Interviewer: The target is a PemK-like plasmid maintenance toxin from Pseudomonadota.

Target sequence: MLPTEPKVGWVFRYSYLWHWQHLEGREEGDKDRPALVLAIVETTEDGTPAVRVLPVTHTPPSDPGDAIEIPPATKRRLGLDDERSWIVLTESNRFVWPGPDVRPIDTETGYLGPLPPALFEEIKRRFVELARGQRHRATARSE

Starting minibinder: DERDEVEIKADAIRIAISDSGDNDDDTVREARSWVELLAEEVRSTDDPRVRRLLLKLLREVLAFIRRVEREAAA

Predicted starting complex, target first:
Amino acid sequence: MLPTEPKVGWVFRYSYLWHWQHLEGREEGDKDRPALVLAIVETTEDGTPAVRVLPVTHTPPSDPGDAIEIPPATKRRLGLDDERSWIVLTESNRFVWPGPDVRPIDTETGYLGPLPPALFEEIKRRFVELARGQRHRATARSE
Amino acid sequence: DERDEVEIKADAIRIAISDSGDNDDDTVREARSWVELLAEEVRSTDDPRVRRLLLKLLREVLAFIRRVEREAAA
Repeated sequence: MLPTEPKVGWVFRYSYLWHWQHLEGREEGDKDRPALVLAIVETTEDGTPAVRVLPVTHTPPSDPGDAIEIPPATKRRLGLDDERSWIVLTESNRFVWPGPDVRPIDTETGYLGPLPPALFEEIKRRFVELARGQRHRATARSE
Repeated sequence: DERDEVEIKADAIRIAISDSGDNDDDTVREARSWVELLAEEVRSTDDPRVRRLLLKLLREVLAFIRRVEREAAA
């Protein structure tokens, strides 16, 4: 099932396009991965929302401020694998919801589930901090 | 792309303001801190397209502050 509406703070499966792939001229990511709906950023002319999403990776950050590790209990509740995972804060994708890159999953909502509120609040705080310091790379996704 | 960086700041401001909760004083304080940052970036950028986008964003934040202050006085 595809998630019909964006849910801020919720995790879904998505074909994330890394910024380096975008710079190479790619329009599609290599695989799907978990991603977080960080914010609803605007409504298009026809009334549909646009979102900013953050990717999840197994790659540890070089700088501890660049990503936040997802706790093991949260990973189990979301149905993620046993490998350590981080929500990356230094780049994002932006697109009109749901777009062609959102992947269906076998849940009632089309989402894996929400992050714990305290974790999501910290992610928002760190994103704002990185944006003030100009340490974030945005990628706009085409339809 | 420099336009994307201004858009990231716009989204960050929106997030920071919505996280200020119900306290108008904290919301205005947060927004004013962004005004200071944007004003400095307007003065320091050499790219007139980026300056124009920063000025637009700066005006939007100032308008938001005025709206909050007006409603708080009501």

All structures and outcomes here are model predictions, untested by experiment.

Does glutamate in place of the binder's Ile8, with tyrosine in place of Ile15 and tryptophan in place of Ser33, raise, lower or preserve binding?

Designer: It lowers predicted binding sharply. Both isoleucines, on the first helix, normally rest against the target's Phe127, with Ile15 also reaching its Leu38 and Val128. Ser33 hydrogen-bonds to target Arg132. The variant has no reliable placement. Charge and bulk may disrupt a hydrophobic fit, but no single mutation can be blamed.

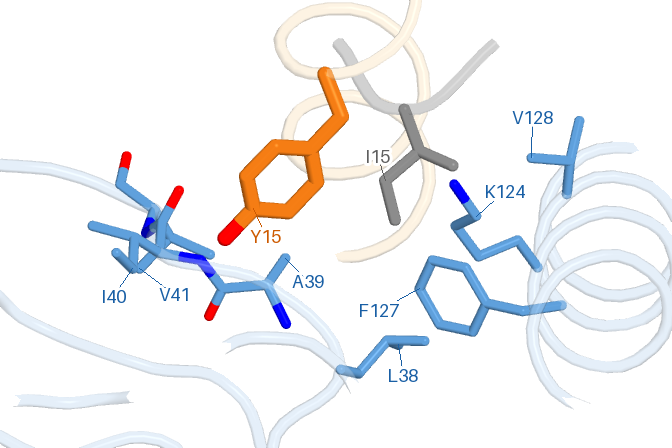
Tyrosine in place of Ile15, overlaid on the earlier pose near target Leu38, Phe127 and Val128, with the old side chain gray, the new orange and target residues blue. Throughout, dashed lines are the polar contacts of just the one model drawn; the description keeps to bonds found in a majority of the models.

Interviewer: How would affinity compare with only leucine in place of Ser33?

Designer: Predicted affinity is lower. This second-helix position loses its hydrogen bond to target Arg132, and leucine finds no lasting contact instead. The binder's Arg14 also loses its bond to the backbone of target Val41.

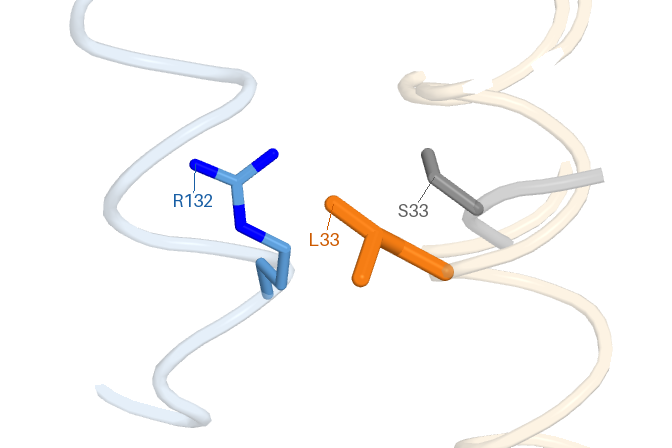
Leucine in place of Ser33, with target Arg132.

Interviewer: Up, down or flat for aspartate in place of Glu7, leucine in place of Ala12 and methionine in place of Leu37?

Designer: Far down, in the prediction. The originals form a salt bridge with target Arg94 and touch its Val128 and Arg132, respectively. The variant cannot be placed with confidence, so crowding at position 12 is only a guess.

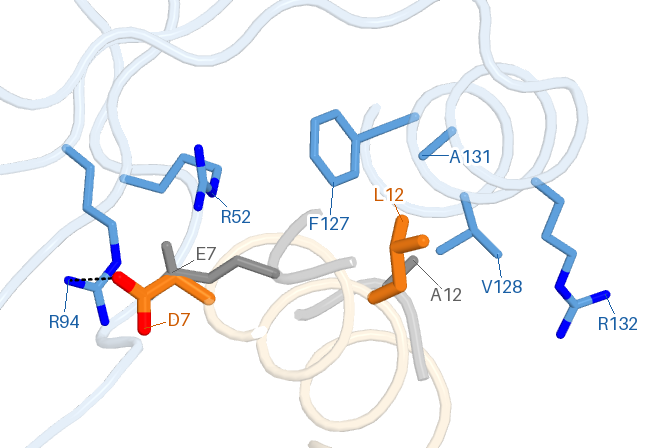
Leucine in place of Ala12 and aspartate in place of Glu7, with target Arg94, Phe127 and Val128.

Interviewer: Does arginine in place of Lys9, serine in place of Asp11 and arginine in place of Ala16 tighten or loosen the complex?

Designer: The modelled complex loosens greatly. Position 9 has little contact either way. Ser11 offers target Arg52 a hydrogen bond where aspartate made a salt bridge. Arg16 still touches target Val128 but brings positive charge near its Arg132, which loses the binder's Ser33, Trp34 and Leu37. Either charge change could contribute.

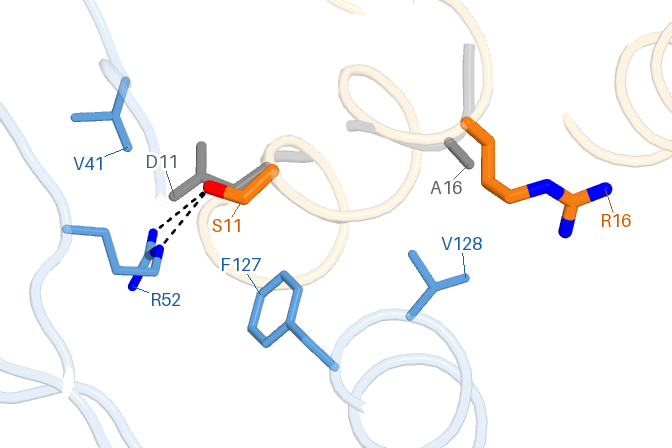
Serine in place of Asp11 and arginine in place of Ala16, with target Arg52, Phe127 and Val128.

Interviewer: What does glutamine in place of Glu7 do to binding?

Designer: It roughly preserves predicted binding. Glutamine lies against target Arg94 without the salt bridge, suggesting that charge pair is dispensable. The starting sequence remains the working design.

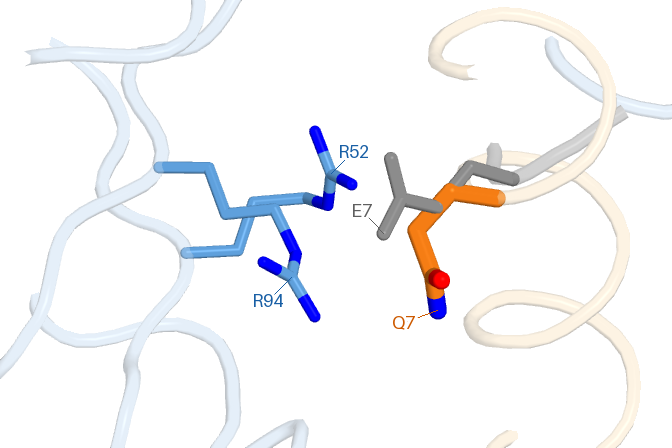
Glutamine in place of Glu7, with target Arg52 and Arg94.

Interviewer: Imagine alanine in place of Glu5. How does affinity compare?

Designer: It is expected to be comparable. Glu5 only grazes the target's Gln134 and Arg137, so alanine has little to lose. The mutation is not kept.

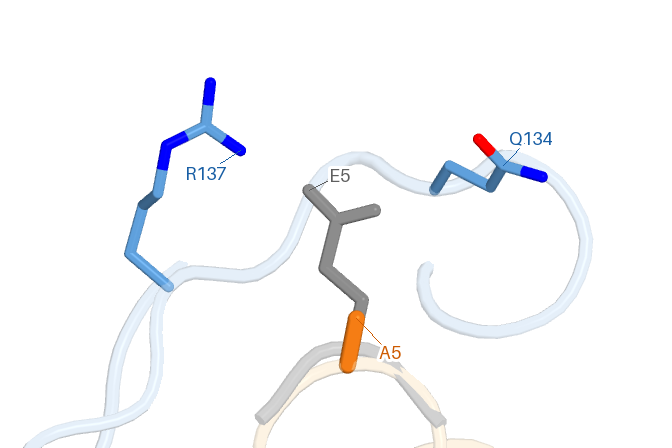
Alanine in place of Glu5, with target Gln134 and Arg137.

Interviewer: Which way does binding go with lysine in place of Ile8?

Designer: Steeply down, by the prediction, with no dependable pose. Isoleucine sits among the target's Phe127, Ala131, His136 and Ala138, a largely nonpolar patch that probably accommodates charge poorly.

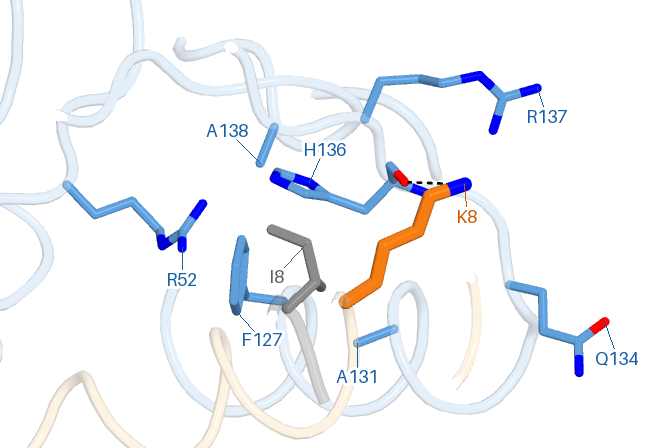
Lysine in place of Ile8, with target Phe127, Ala131, His136 and Ala138.

Interviewer: Is the complex tighter or looser with arginine in place of Asp22 and tryptophan in place of Asp26?

Designer: Tighter in the model, and this becomes the working design. Neither aspartate had a lasting contact. Trp26, on the second helix, lies against the target's Arg125 and Val128 and hydrogen-bonds to its Glu129. Arg22, in the loop, sits near the like charge of Arg125, but the binder's Asp24 now pairs with that residue. Binder Glu30 also reaches Val128, while Arg14 and Ser33 lose their hydrogen bonds. The ring looks useful, though this pair cannot separate the credit.

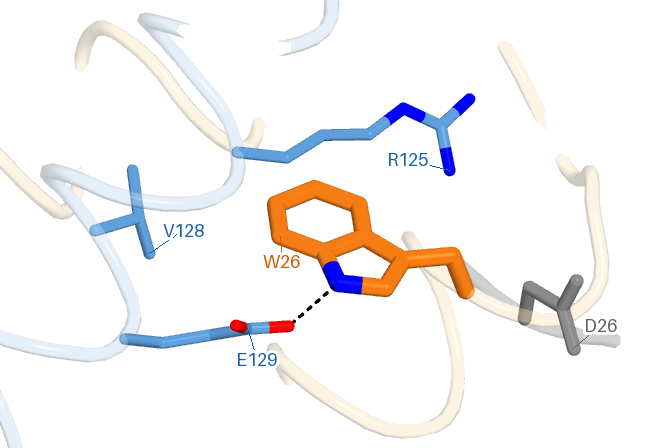
Tryptophan in place of Asp26, with the old binder overlaid on the new pose beside target Arg125, Val128 and Glu129.

Interviewer: On this background, does leucine in place of Ser33 raise, lower or preserve binding?

Designer: It raises predicted binding and joins the working design. Serine was now merely touching target Arg132, so there is no hydrogen bond to sacrifice. Leucine touches it too, and presumably covers the arginine's hydrocarbon stem better. That could explain why the same mutation hurt earlier.

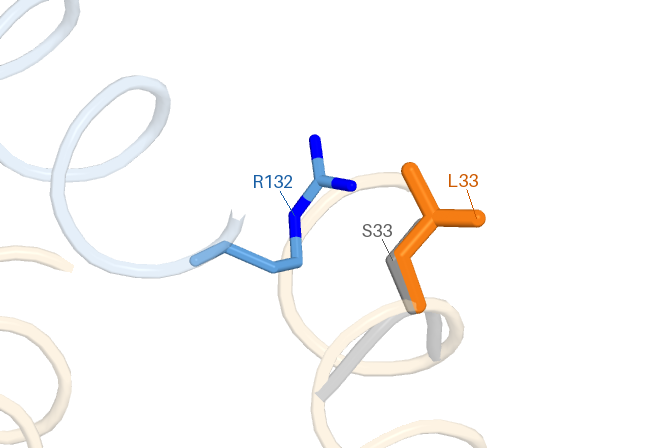
Leucine in place of Ser33, with target Arg132.

Interviewer: How would affinity compare with histidine in place of Glu30 and methionine in place of Leu33?

Designer: Predicted affinity is much lower. Histidine touches the target's Val128 and Glu129 but lacks glutamate's salt bridge with its Arg132, which methionine still contacts. The binder's Glu41 also loses its hydrogen bond to target Gln134. I suspect the salt bridge, without clearing methionine.

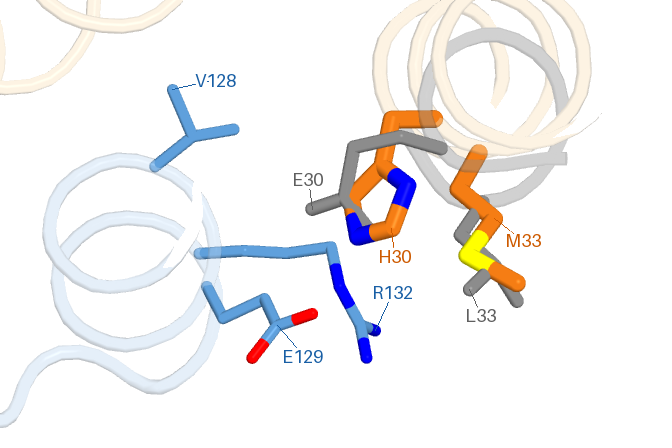
Histidine in place of Glu30 and methionine in place of Leu33, with target Val128, Glu129 and Arg132.

Interviewer: Up, down or flat for serine in place of Lys9, valine in place of Glu30 and glutamine in place of Glu41?

Designer: Well down, as computed. Lys9 had little contact to lose. Valine gives up the bridge to target Arg132 and only brushes its Val128, while Gln41 no longer hydrogen-bonds to target Gln134. Either loss may matter.

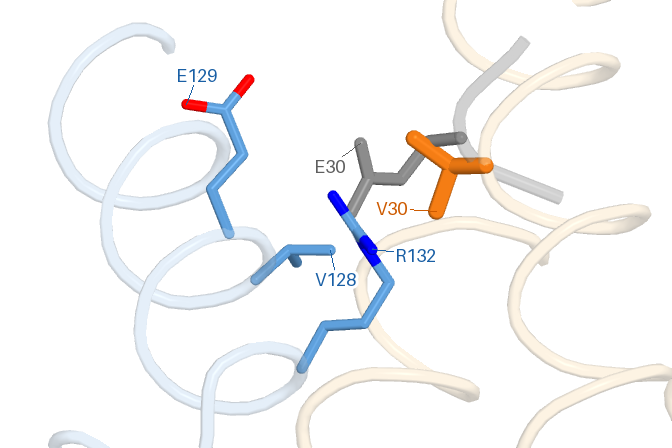
Valine in place of Glu30, with target Val128, Glu129 and Arg132.

Interviewer: Does valine in place of Ile8, with valine in place of Arg14, tighten or loosen things?

Designer: Neither; the modelled complex is about as tight, and the working design stays. Val8 loses the target's Ala138 but keeps its Phe127 and His136, so a smaller hydrophobic residue seems adequate. Arg14 was by now only skimming target Ile40 and Val41, and its replacement makes no stable contact.

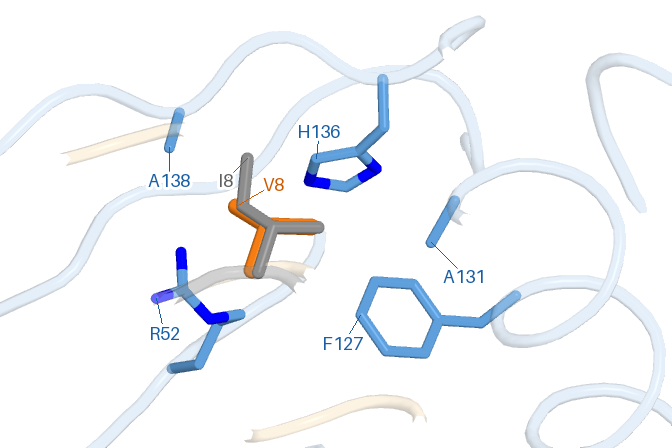
Valine in place of Ile8, with target Phe127, His136 and Ala138.

Interviewer: What happens to binding with glutamine in place of Trp26?

Designer: Predicted binding falls sharply. Glutamine keeps none of the ring's contacts with target Arg125, Val128 and Glu129. The binder's Glu30 also leaves Val128, and its Leu33 leaves target Arg132. Tryptophan appears to anchor this stretch of helix.

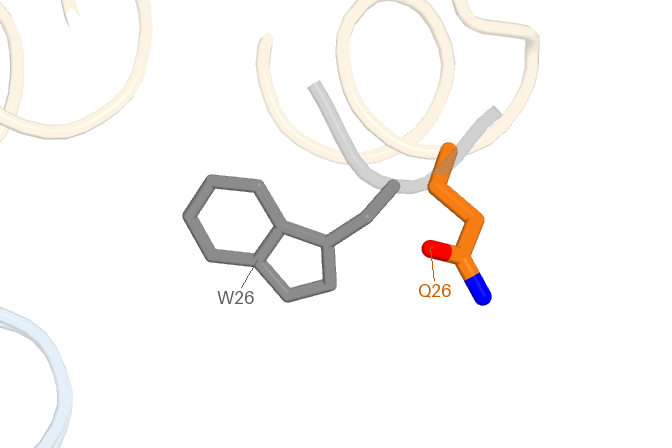
Glutamine in place of Trp26, with the old binder overlaid on the new pose.

Interviewer: Suppose the only difference is methionine in place of Glu30. How does affinity compare?

Designer: It is predicted to be far lower. Methionine still touches target Val128 but cannot form the salt bridge with its Arg132. All three replacements here lose that bridge, suggesting it outweighs any repulsion from target Glu129.

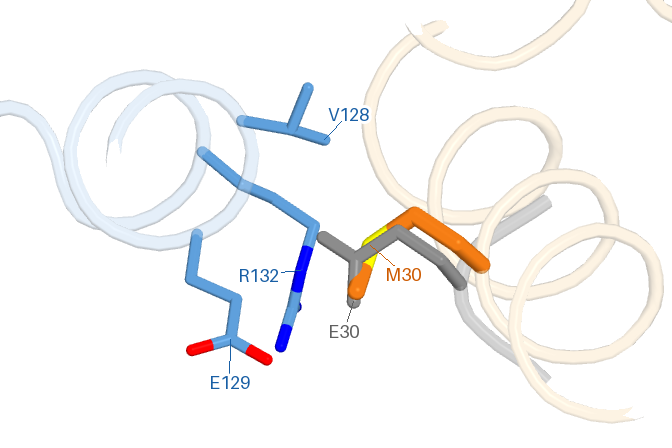
Methionine in place of Glu30, with target Val128, Glu129 and Arg132.

Interviewer: And glutamine in place of Ile8: up, down or flat?

Designer: Down, in the prediction. Glutamine keeps the target's Ala138 but loses its Phe127 and His136, and binder Ala12 comes off target Val128. A new bridge from binder Asp11 to target Arg94 does not compensate. Even uncharged polarity seems ill-suited here.

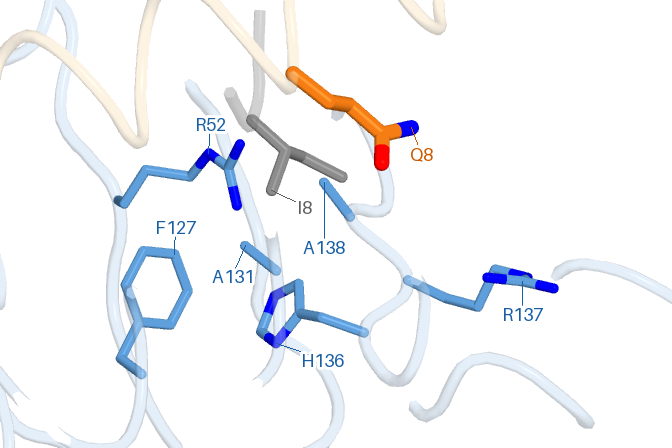
Glutamine in place of Ile8, with target Phe127, His136 and Ala138.

Interviewer: Does glutamine in place of Glu7, leucine in place of Ala16 and leucine in place of Val28 tighten or loosen the complex?

Designer: It tightens the modelled complex, and all three are kept. Gln7 gives up the bridge to target Arg94, which cost little earlier. Leu16 touches target Val128 as alanine did, perhaps covering more of it. Position 28 has no lasting target contact before or after, and binder Glu30 gains contact with target Glu129. Leu16 is a plausible contributor, but is never tried alone.

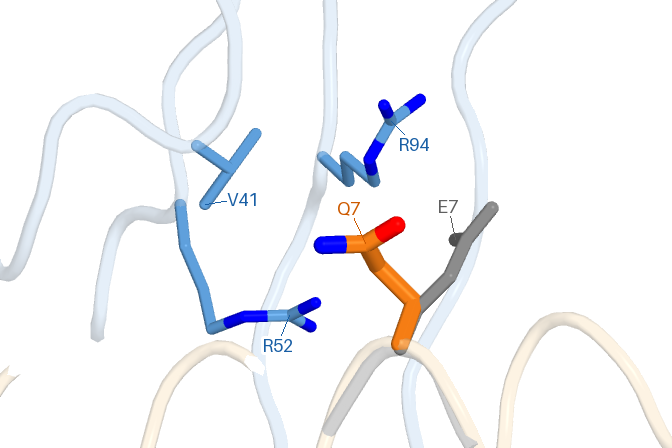
Glutamine in place of Glu7, with target Val41, Arg52 and Arg94.

Interviewer: Which design is best overall?

Designer: That one, with a confidently modelled interface and far better predicted binding than the start. It carries Gln7, Leu16, Arg22, Trp26, Leu28 and Leu33.

Final sequence: DERDEVQIKADAIRILISDSGRNDDWTLREARLWVELLAEEVRSTDDPRVRRLLLKLLREVLAFIRRVEREAAA

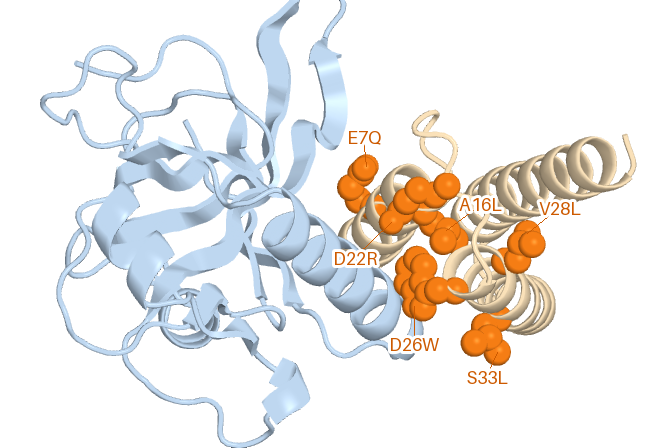
The final complex, with the target pale blue, the binder pale orange and side chains that differ from the start as orange spheres.

Interviewer: What does this target want from a binder?

Designer: The predictions favor hydrophobic cover around the target's Phe127 and Val128, supplied by isoleucine or valine at binder position 8, with Ala12, Ile15 and Leu16. They favor tryptophan at 26 against target Arg125, Val128 and Glu129, and glutamate at 30 paired with target Arg132. Binder Leu33, Trp34 and Leu37 also rest on that arginine, though leucine at 33 helps only in the design carrying Arg22 and Trp26.

Polar contacts complete the model, though none is tested alone: binder Asp11 with target Arg52, Arg22 with target Glu121, Asp24 with target Arg125, and Glu41 with target Gln134. Binder positions 5, 7 and 14 look tolerant. The predictions argue against polar or charged residues at 8, giving up the ring at 26 or the negative charge at 30, and, less certainly, putting positive charge at 16 near the target's Arg132.